A minibinder for RNA polymerase II subunit RPB7

The binder covered a surface of RPB7 made mostly of strands, where nonpolar side chains lay among lysines and amides. The target was DNA-directed RNA polymerase II subunit RPB7 from Cryptophyceae, possibly a single domain of it, and the binder was a 70-residue miniprotein. All structures and binding effects described here were predicted, not measured.

Target sequence: MFYHVKKLTKNLEVDPKDYGPALNDTIKRKLTNEVDNTCSERYGFIIKVFNIDIERLEGKINPTGMNPGGTAIFKVPYDAIVFKPFRGEVLNGIVKTSAQQGLFVQCGPLQVFIAKTNLSSEDNQIVWNPEHSPPCWMSEDGKVVIQDGSHMRLRLIGVRMSNDITNANAVGTILDDYLGPLES

Starting binder: DLEAVLMRAITVYYEAKQEIKENGDVSEELIEEVDDFMDEVIEILQDPDDPDKERKIQEIVEEFKERIFN

Backbone model:
Amino acid sequence: MFYHVKKLTKNLEVDPKDYGPALNDTIKRKLTNEVDNTCSERYGFIIKVFNIDIERLEGKINPTGMNPGGTAIFKVPYDAIVFKPFRGEVLNGIVKTSAQQGLFVQCGPLQVFIAKTNLSSEDNQIVWNPEHSPPCWMSEDGKVVIQDGSHMRLRLIGVRMSNDITNANAVGTILDDYLGPLES
Amino acid sequence: DLEAVLMRAITVYYEAKQEIKENGDVSEELIEEVDDFMDEVIEILQDPDDPDKERKIQEIVEEFKERIFN
């Protein structure tokens, strides 16, 4: 689920060479580089920082201190869009890998695994076809092909968050009404 | 639904960021284009009175994909 988180702050070090007219651009660039595309157990995935209008907030932004080398420290207020995944949530994603063990689906920053037991049912059987080029999951009549680039609607059945974005993952299913491959 | 379109936009954004990371030698212009894309999406989301947010985001996503992955 997506959230607008307001009134976040970050302490940024700025070198003396950047104190001039480009200070605002330097602060925005440093904040973006340090905060965008990170994740935490508290905030989930931090997608993008915004509302870093230093002039409008900056009646208030001043150095909060100095490091021994003369580098200033700025306490910078900002907002962010975050994504916090929840068990039971329905997500749209794109298949990255159709593999024998199951499907790897990307839902924004979240990689979701759909095991083979969670992708086939009696009413809509999906089977592993090792003879396809490349090998992939597909319906027995061949009308549905699940491969890299296929659009997928899934439900989260397990979520693991981390303070390291590479360790965040989830498991999902397509075995419910209105779930599964989508056209385009 | 707007959340589905937003998730698609964010998925494309992360794909583009990952390609930049893997290639290692990309222009500052490309990095700015990826950031500008997501900033534009956020600007659309912040407009409380716009009934066309979903359509506008879908259009921006398709234009961005054409520019970056063409």
């Amino acid at each position: 689920m997506f959230y607008h988180v307001k009134k976040l702050t970050k302490n940024l070090e700025v070198d003396p060479k950047d104190y001039g007219p480009a200070l605002n651009d330097t602060i925005k660039r440093k904040l973006t580089n340090e905060v965008d595309n990170t994740c935490s157990e508290r905030y989930g995935f931090i997608i993008k920082v915004f509302n870093i209008d230093i002039e409008r907030l900056e009646g208030k932004i001043n150095p909060t201190g100095m490091n021994p080398g003369g580098t200033a420290i700025f306490k910078v207020p900002y907002d962010a869009i975050v994504f916090k995944p929840f068990r039971g949530e329905v997500l749209n994603g794109i298949v990255k890998t159709s593999a024998q063990q199951g499907l790897f689906v990307q839902c924004g920053p979240l990689q979701v695994f759909i095991a083979k037991t969670n992708l086939s049912s009696e009413d809509n059987q999906i089977v592993w076809n090792p003879e396809h080029s490349p090998p992939c999951w597909m319906s027995e009549d061949g009308k549905v092909v699940i491969q890299d680039g296929s659009h997928m609607r899934l439900r989260l059945i397990g979520v693991r968050m981390s303070n390291d974005i590479t360790n965040a993952n989830a498991v999902g299913t397509i075995l419910d009404d209105y779930l599964g491959p989508l056209e385009s | 639904d707007l959340e589905a379109v937003l998730m698609r936009a964010i998925t494309v954004y992360y794909e583009a960021k990952q390609e930049i990371k893997e290639n290692g030698d990309v222009s500052e212009e490309l990095i700015e284009e990826v950031d500008d894309f997501m900033d534009e999406v956020i600007e659309i989301l912040q407009d409380p009175d716009d009934p066309d947010k979903e359509r506008k985001i879908q259009e921006i996503v398709e234009e961005f994909k054409e520019r970056i992955f063409n």

At the start, the binder's first helix lay across target Phe2, Asn37, Ile47, Ile94 and the stretch from Gln106 to Pro109. Its second helix covered target Ile47, Lys48, Phe50 and Ile81. Each trial made substitutions in the current lead, the best binder so far.

1. Given Glu15→Leu, predicted binding rose. In the first helix, the glutamate had formed a salt bridge with target Lys96. Leucine instead packed against target Ile94, Lys96 and Gln106, while binder Gln18 gained hydrogen bonds to the latter two. Covering nonpolar surface, including the lysine's hydrocarbon stem, probably repaid the lost charge pair. This design became the current lead.

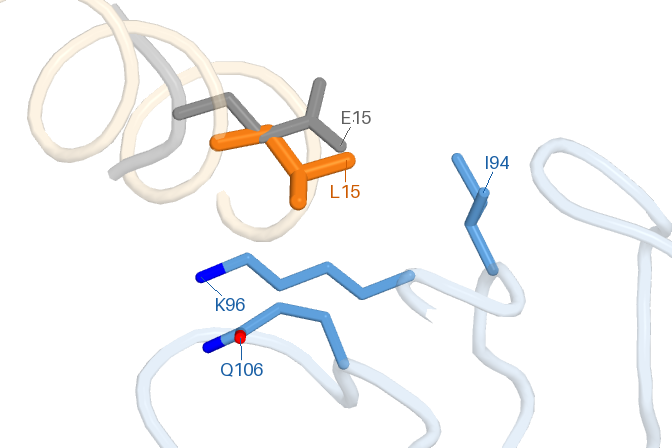
Glu15→Leu beside target Ile94, Lys96 and Gln106, with the old side chain gray, the new one orange and target residues blue. The close-ups each come from a single predicted structure, whose polar contacts are dashed; only those that persist from model to model count as bonds in the text.

2. With Ile10→Val and Asp39→Ser included, the binder was expected to outbind the current lead. The smaller valine kept isoleucine's contacts with target Phe2, Ile47 and Gly108. In the second helix, serine gave up a salt bridge and only grazed target Lys48. Binder Met38 regained packing on target Ile47, and Glu3 gained a hydrogen bond to the target backbone. The helices may have settled better, but neither substitution could be credited separately. Both were carried forward.

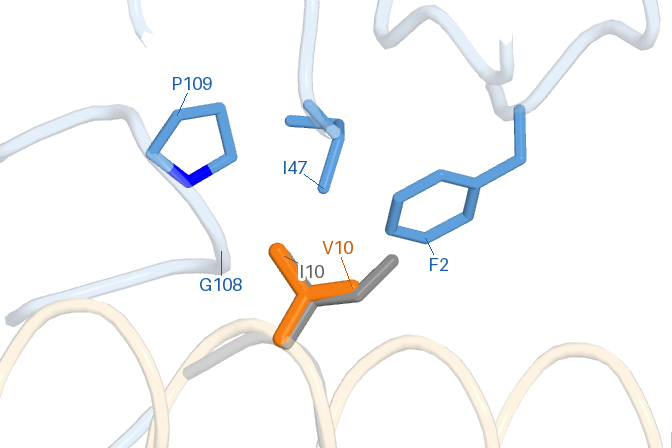
Ile10→Val with target Phe2, Ile47, Gly108 and Pro109.

3. For Ile42→Val, the computed verdict was neutral. This second-helix residue still packed against target Lys48 and Phe50 but no longer reached Ile81, a contact that seemed dispensable. The current lead kept isoleucine.

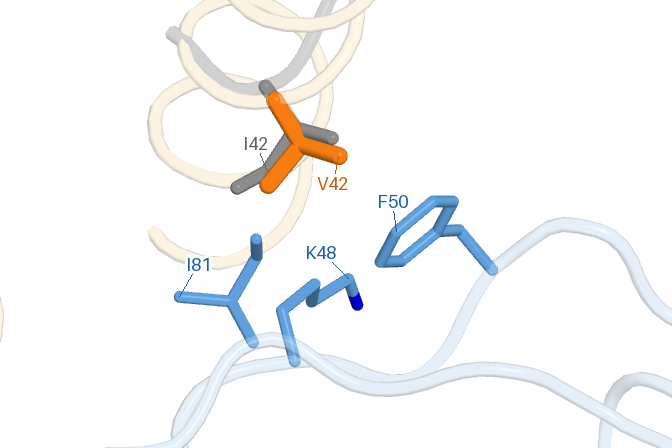
Ile42→Val with target Lys48, Phe50 and Ile81.

4. Predicted binding stayed level with Gln18→Met. Glutamine's hydrogen bonds to target Lys96 and Gln106 gave way to packing against the same residues. The two kinds of contact were apparently of similar value, and glutamine stayed.

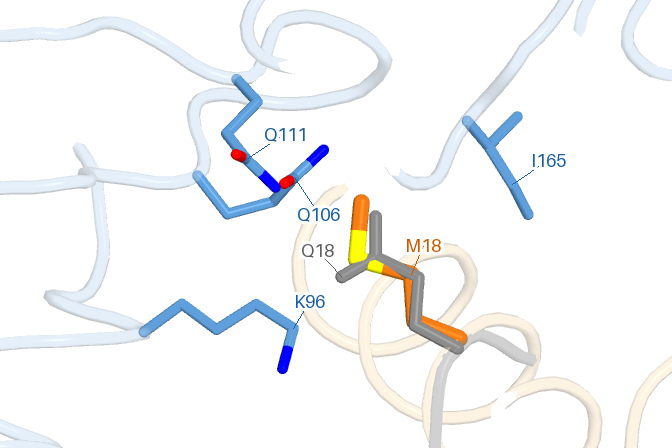
Gln18→Met with target Lys96, Gln106, Gln111 and Ile165.

5. Carrying Gln18→Lys, the binder was predicted to track the current lead closely. Lysine hydrogen-bonded to target Gln106 and Gln111 instead of Lys96 and Gln106, and binder Leu15 lost its packing on Lys96. Position 18 seemed to accommodate varied long side chains. Lysine was not adopted.

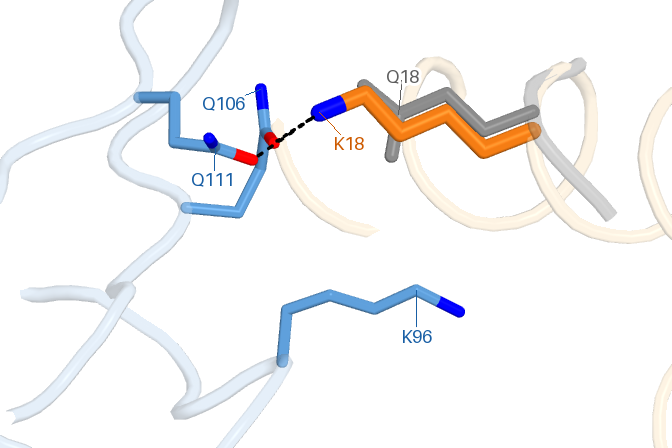
Gln18→Lys with target Lys96, Gln106 and Gln111.

6. For Tyr13→Asn with Met38→Tyr, the modelled verdict was strongly unfavorable. Tyr13 had packed against and hydrogen-bonded to target Asn37, whereas the shorter asparagine made no lasting contact. Tyrosine at 38 retained methionine's partners, target Ile47 and Lys48, but binder Tyr14 lost Ile47 and Lys17 stopped packing on Asn37. The missing ring at 13, crowding at 38, or both could have been responsible. The pair was discarded.

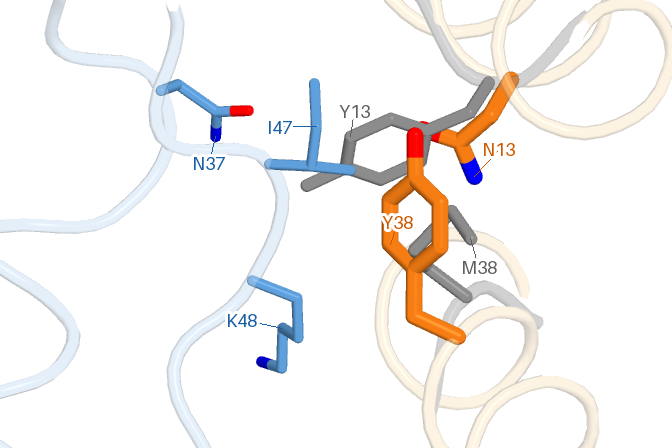
Met38→Tyr and Tyr13→Asn with target Asn37, Ile47 and Lys48.

7. Given Glu3→Pro, computed binding held steady. Near the start of the first helix, glutamate had hydrogen-bonded to the backbone of target Phe2, while proline made no stable contact. That bond probably contributed little, and proline is often tolerated in a helix's first turn. The current lead stood.

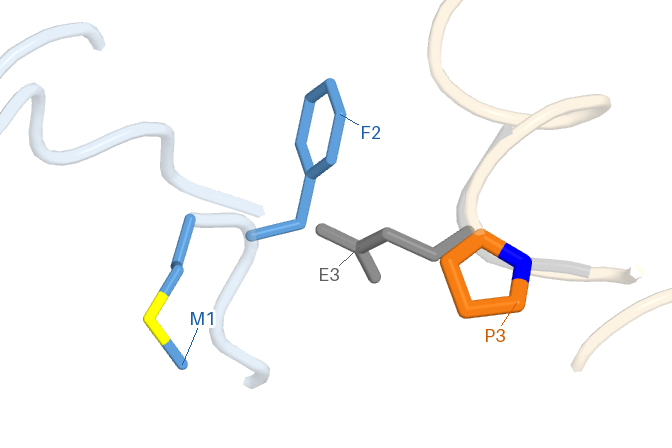
Glu3→Pro with target Met1 and Phe2.

8. With Val10→Gln and Leu15→Asp, the binder was expected to fall far short of the current lead. Glutamine touched target Ile47, Gly108 and Pro109 but lost Phe2. Aspartate exchanged leucine's packing for a salt bridge with target Lys96, and binder Thr11 lost contact with target Ile94 and Gln106. Polar groups were probably costly on these nonpolar patches, consistent with trial 1, though the cost could not be divided between them. Neither was kept.

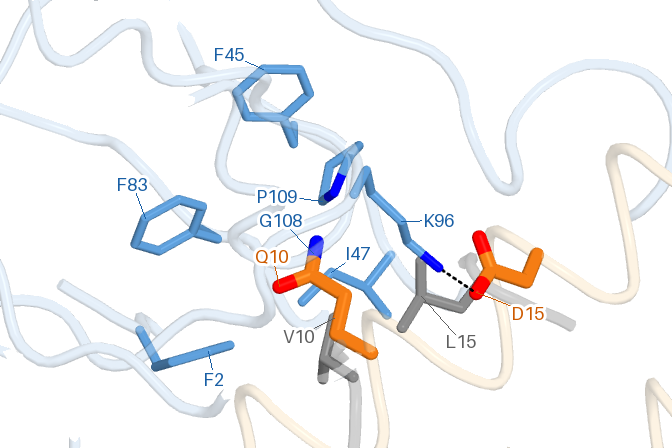
Val10→Gln and Leu15→Asp with target Phe2, Phe45, Ile47, Phe83, Lys96, Gly108 and Pro109.

9. The predicted verdict on Glu3→Val with Lys17→His was neutral. Valine only brushed target Phe2. Histidine gave up lysine's hydrogen bond and most of its packing with target Asn37, and binder Tyr14 also lost its bond to that residue. These hydrogen bonds seemed inessential, and the current lead was unchanged.

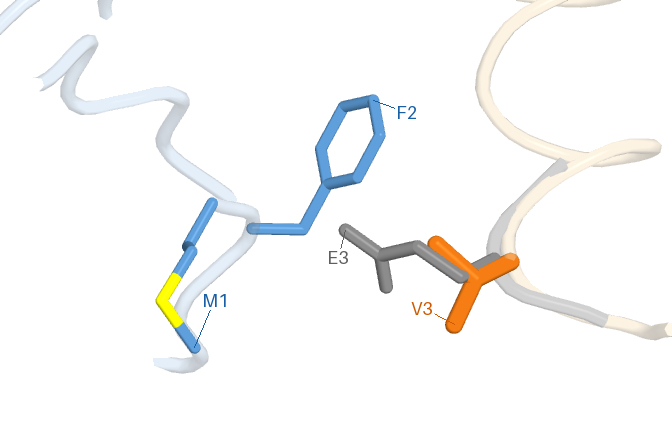
Glu3→Val with target Met1 and Phe2.

10. Modelled binding remained level given Glu22→Gln and Asp35→Met. Glu22 had formed a salt bridge with target Lys96, and Asp35 one with Lys48, while sitting near the like-charged target Asp36. Neither replacement held a contact. The bridges may have been worth little in water, or relief of repulsion may have offset their loss. The original residues stayed.

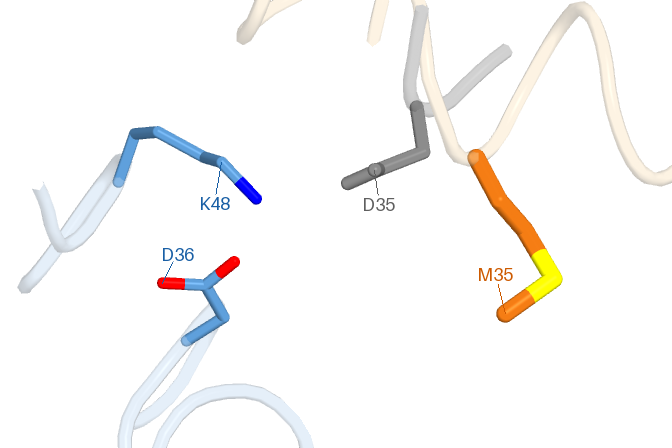
Asp35→Met with target Asp36 and Lys48.

11. With Glu3→Asp and Arg8→Lys, the binder was expected to match the current lead. Both preserved charge. The shorter aspartate lost the bond to target Phe2, and lysine, like arginine, scarcely reached target His151. Both positions appeared peripheral, and neither substitution was retained.

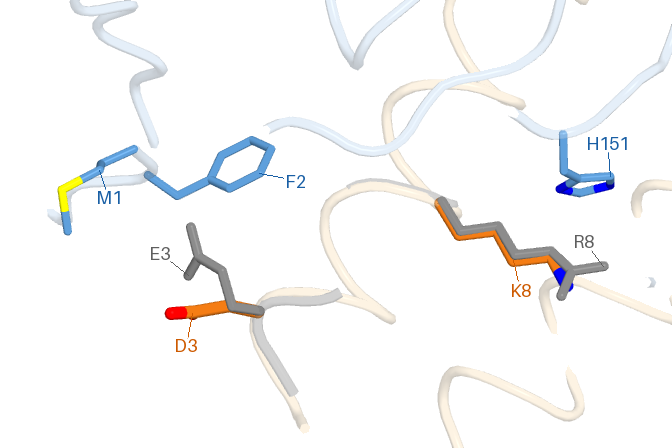
Glu3→Asp and Arg8→Lys with target Met1, Phe2 and His151.

12. For Leu15→Pro with Met38→Leu, the computed verdict was strongly unfavorable. Proline kept target Gln106 but lost Ile94 and Lys96, while leucine at 38 kept Lys48 but lost Ile47. Binder Tyr13 and Tyr14 lost their hydrogen bonds to target Asn37, and Tyr14 picked up target Phe45 and Ile165. Proline cannot donate a backbone hydrogen bond and may have distorted the middle of the helix, although position 38 could have shared the blame. Both were dropped.

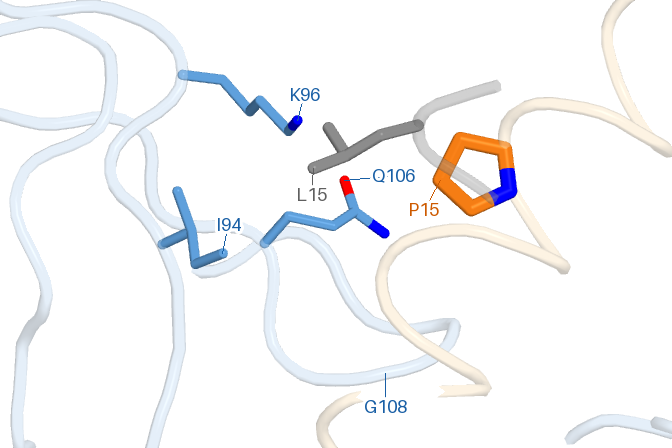
Leu15→Pro with target Ile94, Lys96, Gln106 and Gly108.

13. Given Gln46→Arg, predicted binding was about the same. In the second helix, arginine preserved glutamine's packing on target Phe50 but lost a hydrogen bond to Asn51, which apparently mattered little. The current lead kept glutamine.

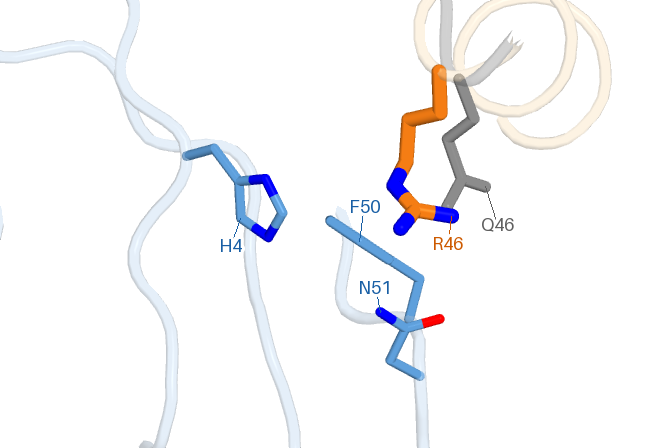
Gln46→Arg with target His4, Phe50 and Asn51.

14. Carrying Lys17→Leu and Ile42→Gln, the binder was predicted to stay close to the current lead. Leucine lost the hydrogen bond to target Asn37 and hardly touched it. Glutamine maintained packing on target Lys48, Phe50 and Ile81, and binder Ser39 gained a hydrogen bond to Lys48. Position 42 thus seemed able to accept a polar tip. Neither substitution was carried forward.

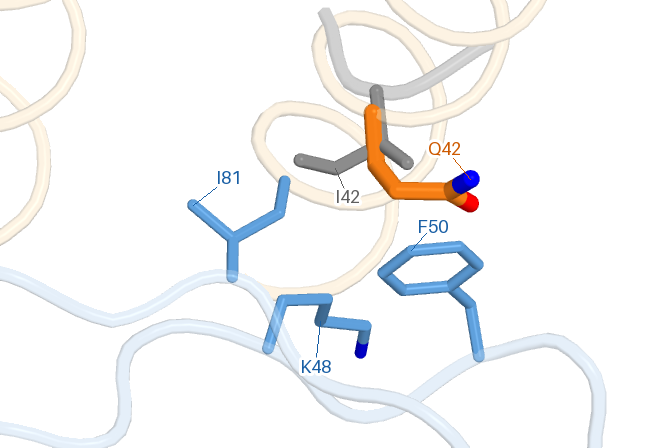
Ile42→Gln with target Lys48, Phe50 and Ile81.

15. The modelled verdict on Ile42→Val with Gln46→Met was favorable. Valine this time reached target Lys48, Phe50 and Ile81. Methionine gave up the bond to target Asn51 but packed against His4 as well as Phe50. In the first helix, Tyr14 gained target Gln106 and Ile165, and Gln18 bonded to the Ile165 backbone. Since valine alone had been neutral, methionine's broader packing was the likelier cause, possibly in concert with valine. Both were kept.

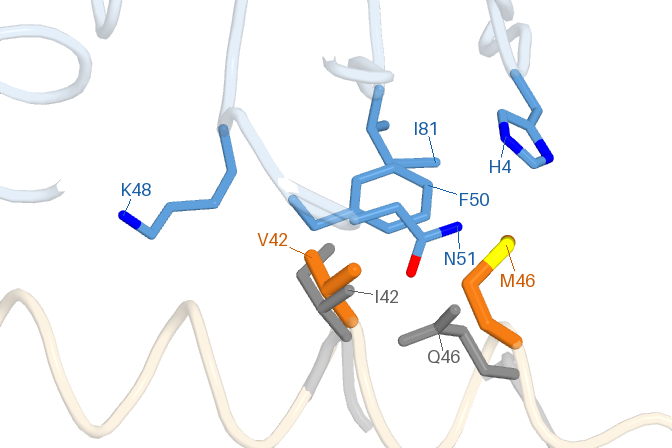
Ile42→Val and Gln46→Met with target His4, Lys48, Phe50, Asn51 and Ile81.

The design from trial 15 was the best overall, combining Ile10→Val, Glu15→Leu, Asp39→Ser, Ile42→Val and Gln46→Met. It was predicted to bind far better than the starting binder, with a confidently modelled interface.

Final binder: DLEAVLMRAVTVYYLAKQEIKENGDVSEELIEEVDDFMSEVVEILMDPDDPDKERKIQEIVEEFKERIFN

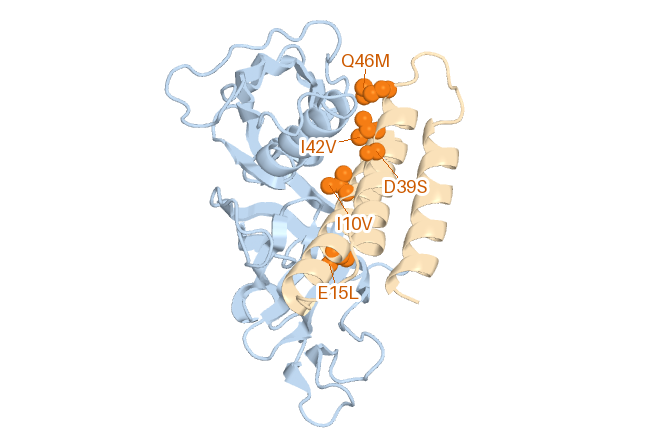
The final complex, with the target pale blue, the binder pale orange and side chains that differ from the start as orange spheres.

The predictions favored nonpolar packing from both helices. In the first, this meant a compact hydrophobic residue at 10 against target Phe2 and Ile47, leucine at 15 over target Ile94 and Lys96, and tyrosine at 13 beside target Asn37. Binder Leu6, Met7, Thr11 and Tyr14 completed that face but were never varied. In the second helix, the favored arrangement had methionine at 38 on target Ile47 and Lys48, serine at 39, valine at 42, and methionine at 46 across target His4 and Phe50.

Binder positions 3, 8, 17, 18, 22, 35 and 42 tolerated the replacements tried, and salt bridges to the target's lysines appeared dispensable. The predictions argued against acidic residues or proline at 15, a polar residue at 10, shortening Tyr13 and replacing Met38. Apart from glutamate at 15, those warnings came from paired substitutions, so each remained an inference.